The target was an acyl carrier protein from Streptomyces, and the binder a nanobody of 118 residues. All structures and outcomes here were computed predictions, and no binding was measured.

Target sequence: MSADMFTIDILRRILLEGAGADDEAAITGDISQMSFEELGYDSLAALETGARIGREYGLELEDSTILDTDTLGELVTSVNQQIQALRTV

Starting nanobody, numbered sequentially along the chain: QVQLVESGGGLVQAGGSLRLSCAASRSNVELLLVGWYRQAPGKQRELVADIFIGGITNYADSVKGRFTIARDNAKNTAYLQMNSLKPEDTAVYYCNANVQYEGREALWGQGTQVTVSS

Co-folded model of the target and the binder:
Amino acid sequence: MSADMFTIDILRRILLEGAGADDEAAITGDISQMSFEELGYDSLAALETGARIGREYGLELEDSTILDTDTLGELVTSVNQQIQALRTV
Amino acid sequence: QVQLVESGGGLVQAGGSLRLSCAASRSNVELLLVGWYRQAPGKQRELVADIFIGGITNYADSVKGRFTIARDNAKNTAYLQMNSLKPEDTAVYYCNANVQYEGREALWGQGTQVTVSS
Repeated sequence: MSADMFTIDILRRILLEGAGADDEAAITGDISQMSFEELGYDSLAALETGARIGREYGLELEDSTILDTDTLGELVTSVNQQIQALRTV
Repeated sequence: QVQLVESGGGLVQAGGSLRLSCAASRSNVELLLVGWYRQAPGKQRELVADIFIGGITNYADSVKGRFTIARDNAKNTAYLQMNSLKPEDTAVYYCNANVQYEGREALWGQGTQVTVSS
């Protein structure tokens, strides 16, 4: 069982399906060290991406979770921490 | 109060199939994350598969390719299709869900026995 329920590949899919995918070639590579700003996303586009992630997983992501990450890899880590909270034992 | 009701367990020969169901007892429940855990005698409970409200699934390596989890949101029900069953799949299977019902809460079913004979 993979420990990470949200992956960079899932994030890539969400980015490609969203309205903010202006540079699809940049998204097909390794994006884990890139920021939203480097992908050409403004704050509204980044927050819309976060809302889509939340809808997929049943999460209510705080705006600060989205806006305060430096890289997409860090976003993936933060989202997985909230997903673990849904997996109660 | 909301309860999870499991069904579909039983005795089956190796190579056979079973389909487990997990239904919420109320119609105004939203299953945010629902899944199946199993526990064999003398072993720790382990996650088998789960599915998020958006349809993203996760499987234990030991069941990939043999088990399929699905959900029917209109019925507030999750299903675990278990194919190519092996004796090592023998366990009590428990449904677990994080639900939205007057707030968020975590629920466990009472368990259903699956026994796979060789």

The starting design sat mainly on its CDR2 loop. Its Phe52 packed against target Met5, Tyr57 and Ile83, with Ile56 beside that tyrosine and Asn58 against the methionine. Binder Asp50 formed a salt bridge with target Arg87, and Gly54 made a backbone hydrogen bond with target Glu56. From CDR1, Leu32 touched target Gly58, and Leu33 lay against Leu86 and Arg87. From CDR3, Asn98 and Arg104 hydrogen-bonded to the target backbone at Leu86 and Gly58, respectively.

## Step 1: L32I and N58A

The pair L32I and N58A scored above the start and became the best design so far. Binder Ile32 kept the contact with target Gly58 and added Leu86, while Ala58 still met target Met5. Both changes plausibly suited nonpolar neighbours, but neither could be credited alone.

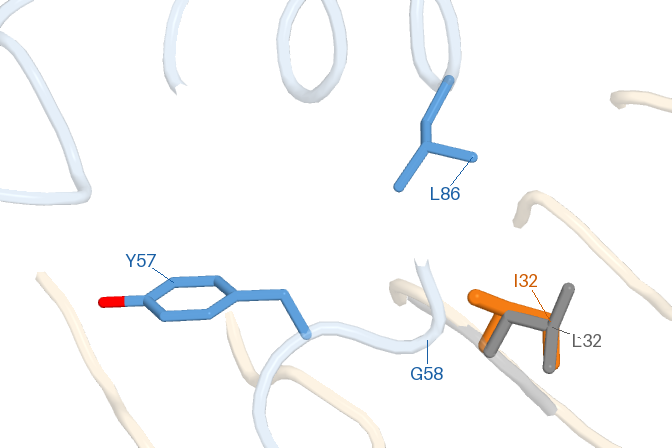
L32I near target Tyr57, Gly58 and Leu86, with the old side chain gray, the new one orange and the target blue. Each close-up shows one of several predicted models, with close polar atoms joined by dashes; a bond that most other predictions lack is treated as absent in the text.

## Step 2: Y59N

Y59N scored level with the best design so far and was not kept. The binder's CDR2 tyrosine had no steady target contact, and asparagine only grazed target Met1, so this side chain seemed to contribute little.

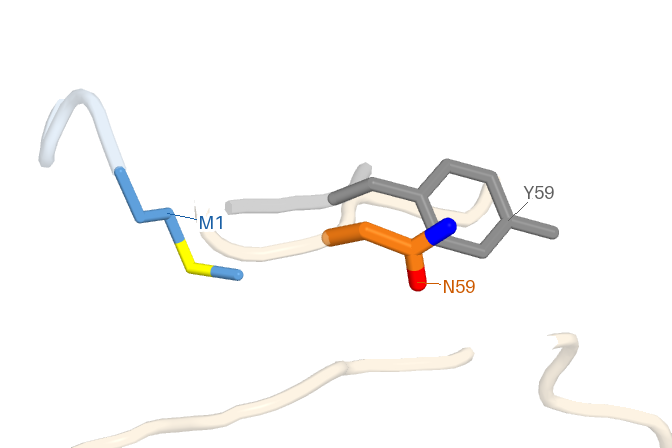
Y59N beside target Met1.

## Step 3: F52E and R104Y

Together, F52E and R104Y scored far below the best design so far, and no reliable binding pose emerged. Glutamate put a charge where binder Phe52 had covered target Met5, Tyr57 and Ile83, while tyrosine replaced the arginine bonded to target Gly58. Burying a charge is costly, but either substitution could have been responsible.

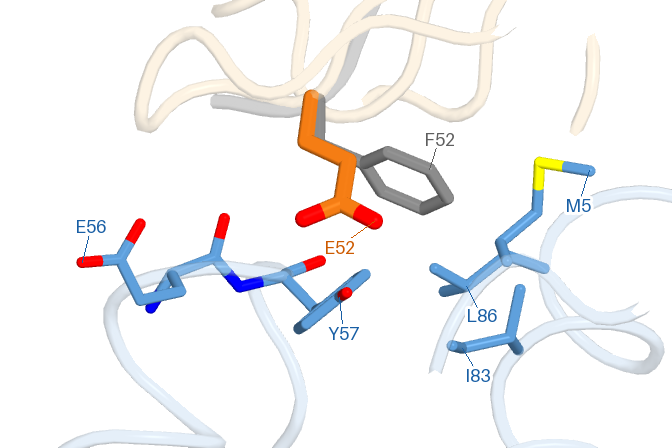
F52E laid onto the earlier pose, near target Met5, Tyr57 and Ile83.

## Step 4: D50E

D50E left the score about unchanged, and Asp50 stayed. The longer binder side chain preserved the salt bridge with target Arg87 and also reached Met5. Either acid apparently served the arginine.

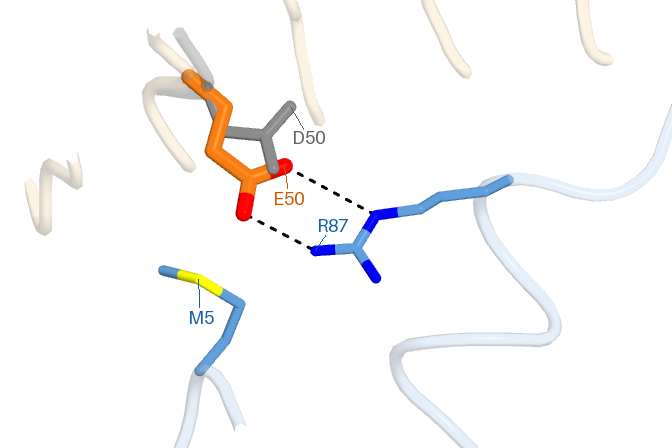
D50E with target Met5 and Arg87.

## Step 5: F52L

With F52L, the design scored above the best design so far and replaced it. Leucine covered the same target Met5, Tyr57 and Ile83, and binder Ile53 now packed against Tyr57. The binder lost the Ile32 contact and Asn98 hydrogen bond to target Leu86, along with the Gly54 bond to target Glu56. Perhaps the smaller side chain fitted this hydrophobic patch well enough to outweigh those losses.

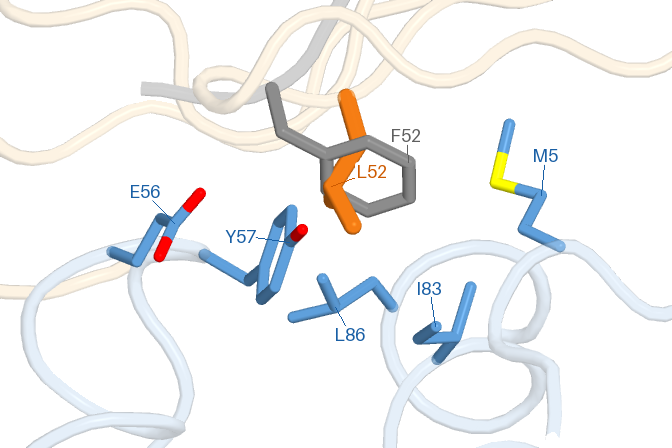
F52L among target Met5, Tyr57 and Ile83.

## Step 6: A58E

A58E scored below the best design so far and was dropped. Binder Ala58 had rested against target Ala3 and Met5. Glutamate kept Met5, lost Ala3 and formed a salt bridge with target Arg87. That arginine already paired with binder Asp50, so another acid may not have repaid the cost of shedding its water.

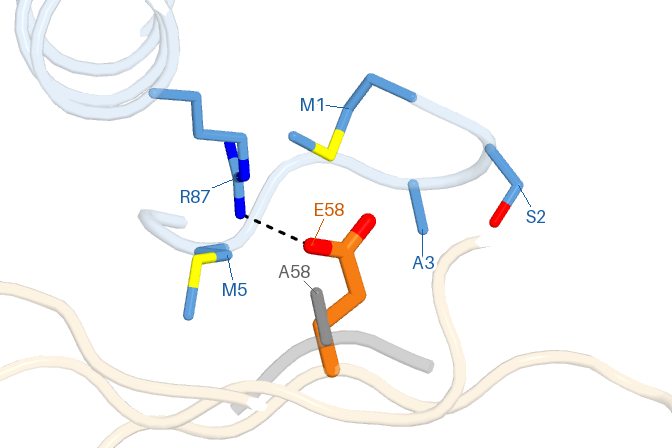
A58E near target Ala3, Met5 and Arg87.

## Step 7: L52P and R104L

Combining L52P with R104L gave a score far below the best design so far, with no dependable placement on the target. Proline may have distorted CDR2 at its hydrophobic contact. Leucine could not replace binder Arg104's side-chain hydrogen bonding beside target Gly58 and Glu60. The effects were not separable.

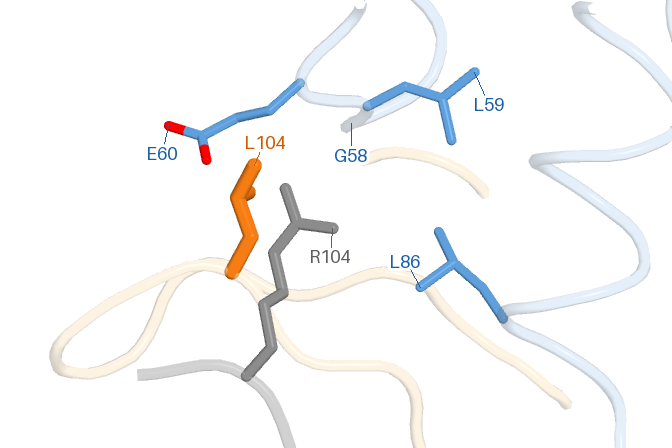
R104L near target Gly58 and Glu60.

## Step 8: I51Y

I51Y scored far below the best design so far, and the predicted pose became uncertain. Binder Ile51 had only brushed target Met5, so its contacts did not explain this. The position usually faces into a nanobody's core, where tyrosine may have disturbed the support for CDR2.

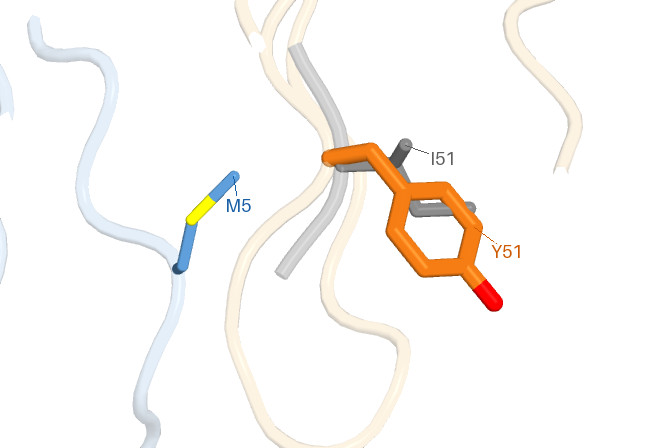
I51Y laid onto the earlier pose, near target Met5.

## Step 9: L52A

The score for L52A fell below that of the best design so far. Alanine still touched target Met5 and Tyr57 but no longer reached Ile83, probably leaving the patch underfilled. The binder's restored Gly54 bond to target Glu56 and a new contact between its Ala106 and target Thr88 did not compensate.

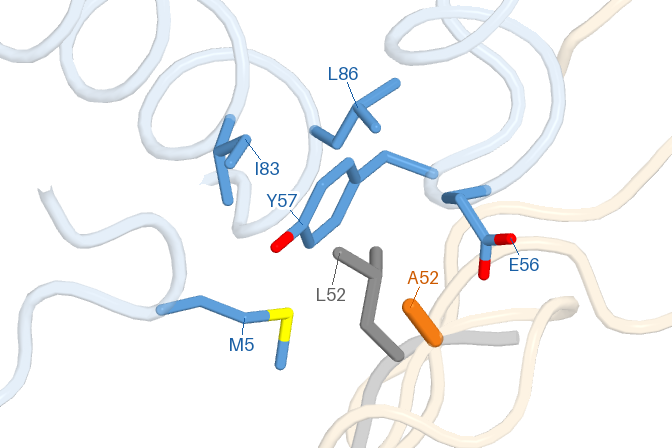
L52A facing target Met5, Tyr57 and Ile83.

## Step 10: T57A

T57A scored on a par with the best design so far, and threonine was retained. Both binder side chains made only glancing contact with target Met5, suggesting that the hydroxyl mattered little in this pose.

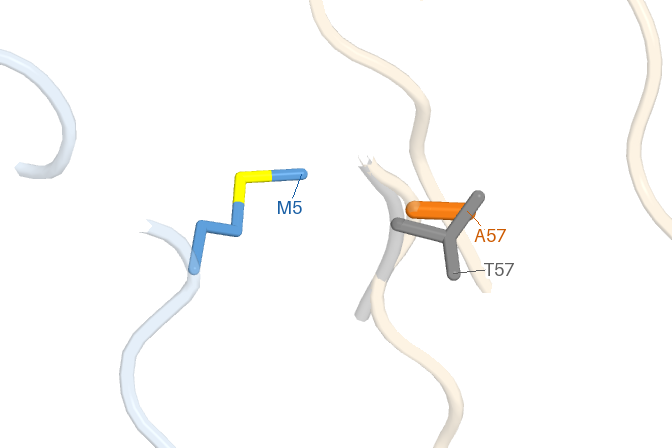
T57A beside target Met5.

## Step 11: I32V and L52M

I32V with L52M scored far below the best design so far and yielded no trustworthy pose. Valine shortened the binder side chain against target Gly58, and methionine put a more flexible one at the Met5, Tyr57 and Ile83 patch. Both stayed hydrophobic, so shape may have mattered, though it was unclear at which position.

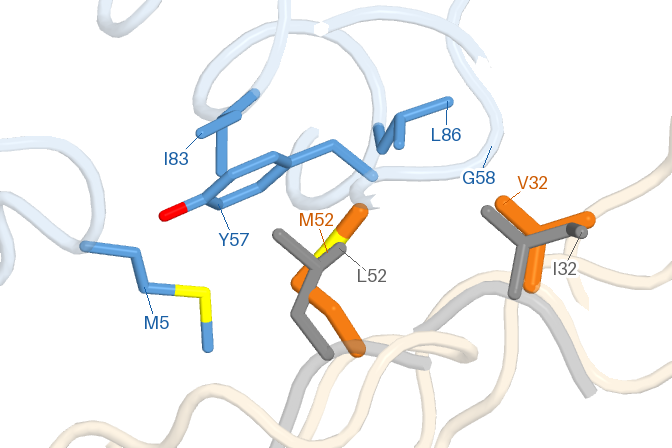
L52M and I32V near target Met5, Tyr57, Gly58, Ile83 and Leu86.

## Step 12: L33Q and I56Y

The variant carrying L33Q and I56Y scored below the best design so far. Binder Leu33 had packed against target Met5, Leu86 and Arg87, whereas glutamine only skimmed Leu86. Binder Tyr56 kept target Tyr57 but traded Met5 and Ile10 for Asp4 and hydrogen bonds to Arg13 and Glu56. Further hydrogen bonds appeared nearby, while binder Leu52 lost target Ile83. The polar gains seemed not to offset the lost hydrophobic packing.

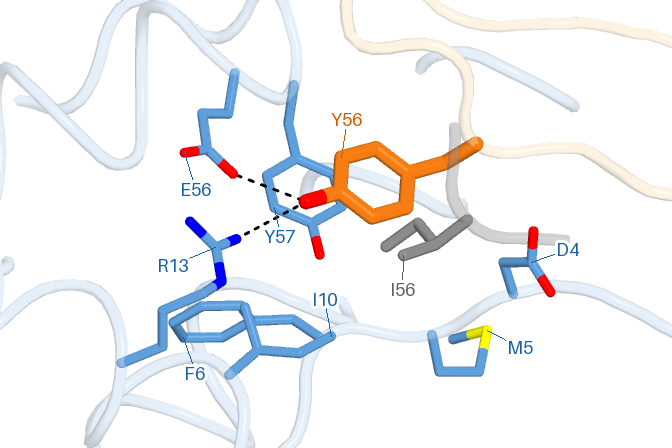
I56Y near target Asp4, Met5, Ile10, Arg13, Glu56 and Tyr57.

## Step 13: I51Y and T57F

Paired with T57F, I51Y again scored far below the best design so far, without a settled pose. Both original binder residues had been at the fringe of target Met5. Since I51Y alone had done the same, the result showed only that phenylalanine did not rescue it.

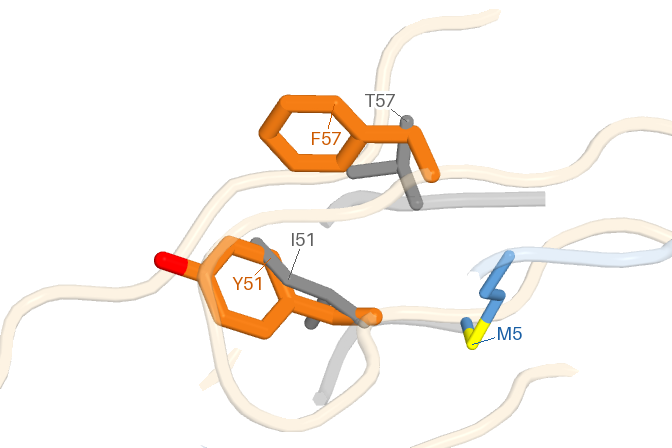
T57F and I51Y laid onto the earlier pose, near target Met5.

## Step 14: I32L and T57A

I32L and T57A together scored far below the best design so far, and the complex could not be placed reliably. T57A alone had been neutral, which pointed to binder position 32, against target Gly58, or to the combination. The starting design had accommodated Leu32, so any preference for isoleucine probably depended on the surrounding residues.

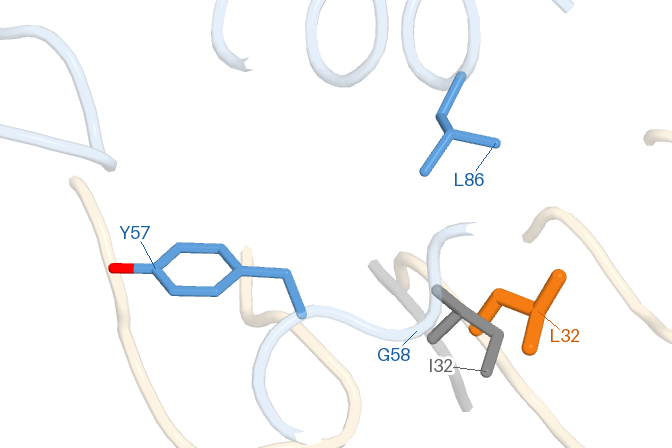
I32L near target Tyr57, Gly58 and Leu86.

## Step 15: I56W

I56W dropped the score far below that of the best design so far. Tryptophan kept target Ile10 and Tyr57 but lost Met5, and binder Ile53 came away from Tyr57. The large, rigid ring probably kept CDR2 from seating closely.

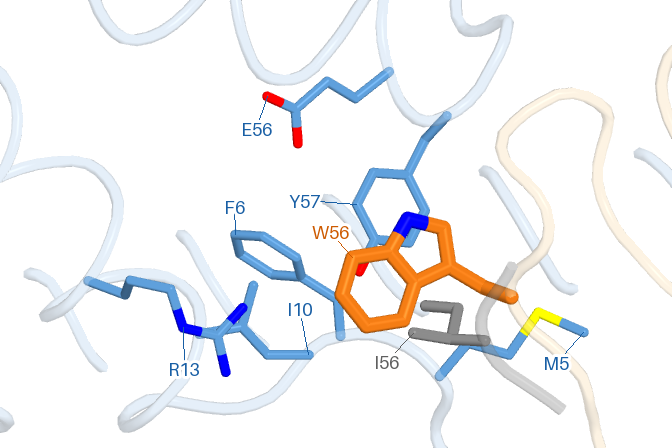
I56W near target Met5, Ile10 and Tyr57.

## Step 16: I56L and A106P

A design with I56L and A106P scored above the best design so far and took its place. Binder Leu56 gave up target Ile10, kept Met5 and Tyr57, and added Asp4 and Phe6. Binder Gly54 regained its bond to target Glu56, and binder Thr57 bonded to Asp4 through the backbone. In CDR3, Pro106 lost alanine's contact with target Val89. The new contacts clustered around the leucine, but proline's share was unknown.

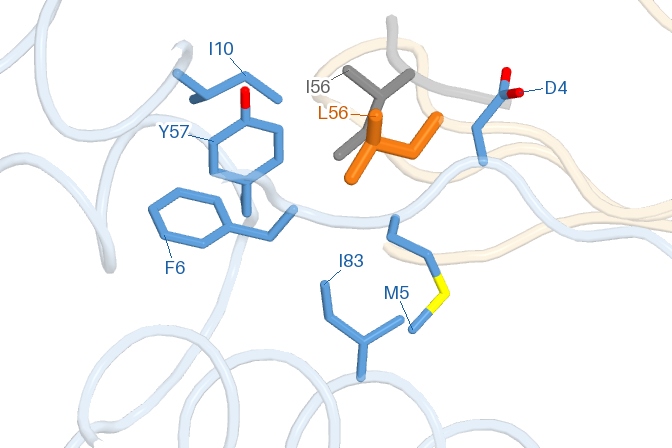
I56L among target Asp4, Met5, Phe6, Ile10 and Tyr57.

## Step 17: L56V

L56V scored far below the best design so far and was discarded. Valine kept target Met5 and Tyr57 but lost Asp4 and Phe6. Binder Thr57 lost its backbone pairing with target Asp4, and Tyr37 its hydrogen bond to the backbone of target Arg87, although binder Leu33, Leu52 and Ala58 gained Met5. Valine seemed too short to hold the target's N-terminal loop in the same arrangement.

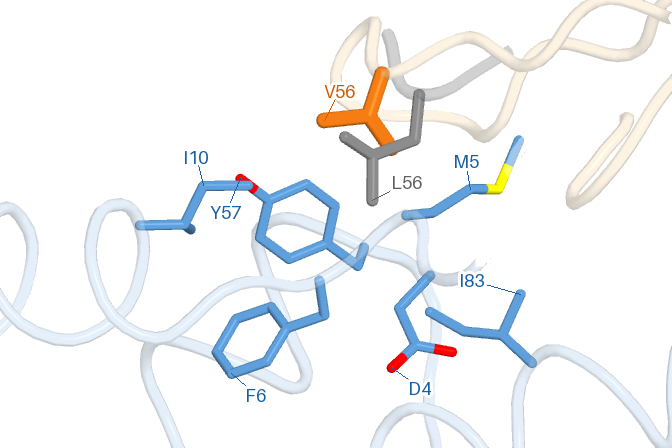
L56V near target Asp4, Met5, Phe6 and Tyr57.

## The final design

The overall best came from step 16 and carried L32I, F52L, I56L, N58A and A106P. It scored far above the start, with a confidently predicted interface.

Final sequence: QVQLVESGGGLVQAGGSLRLSCAASRSNVELILVGWYRQAPGKQRELVADILIGGLTAYADSVKGRFTIARDNAKNTAYLQMNSLKPEDTAVYYCNANVQYEGREPLWGQGTQVTVSS

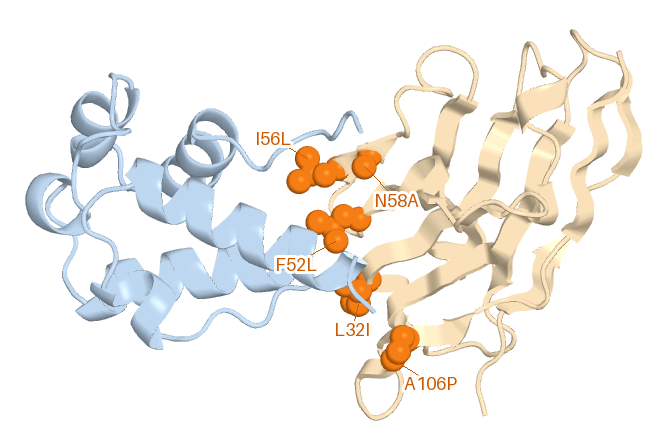
The final complex, with the target pale blue, the binder pale orange and the substituted side chains as orange spheres.

The predictions favored medium-sized aliphatic side chains against the target's hydrophobic patch. Binder Leu52 covered target Tyr57 and Ile83, supported by Ile53, while Leu56 spanned target Asp4, Met5, Phe6 and Tyr57. Binder Ile32 met target Gly58, and Leu33 lay against Leu86 and Arg87.

Around this core, the favored design had an acid at binder position 50 for target Arg87, a small residue at 58 beside target Ala3, and Arg104 bonded to the backbone of target Gly58. Binder Thr57 and Tyr59 paired with the target's N-terminal loop through their backbones, with framework Leu47, Asp61 and Lys64 contacting its tip.

The predictions disfavored alanine at binder position 52, valine or tryptophan at 56, tyrosine at 51 and an extra acid at 58. Substitutions at 33 and 104 accompanied losses but were never tested alone. Overall, close hydrophobic fit appeared to matter more than additional polar contacts.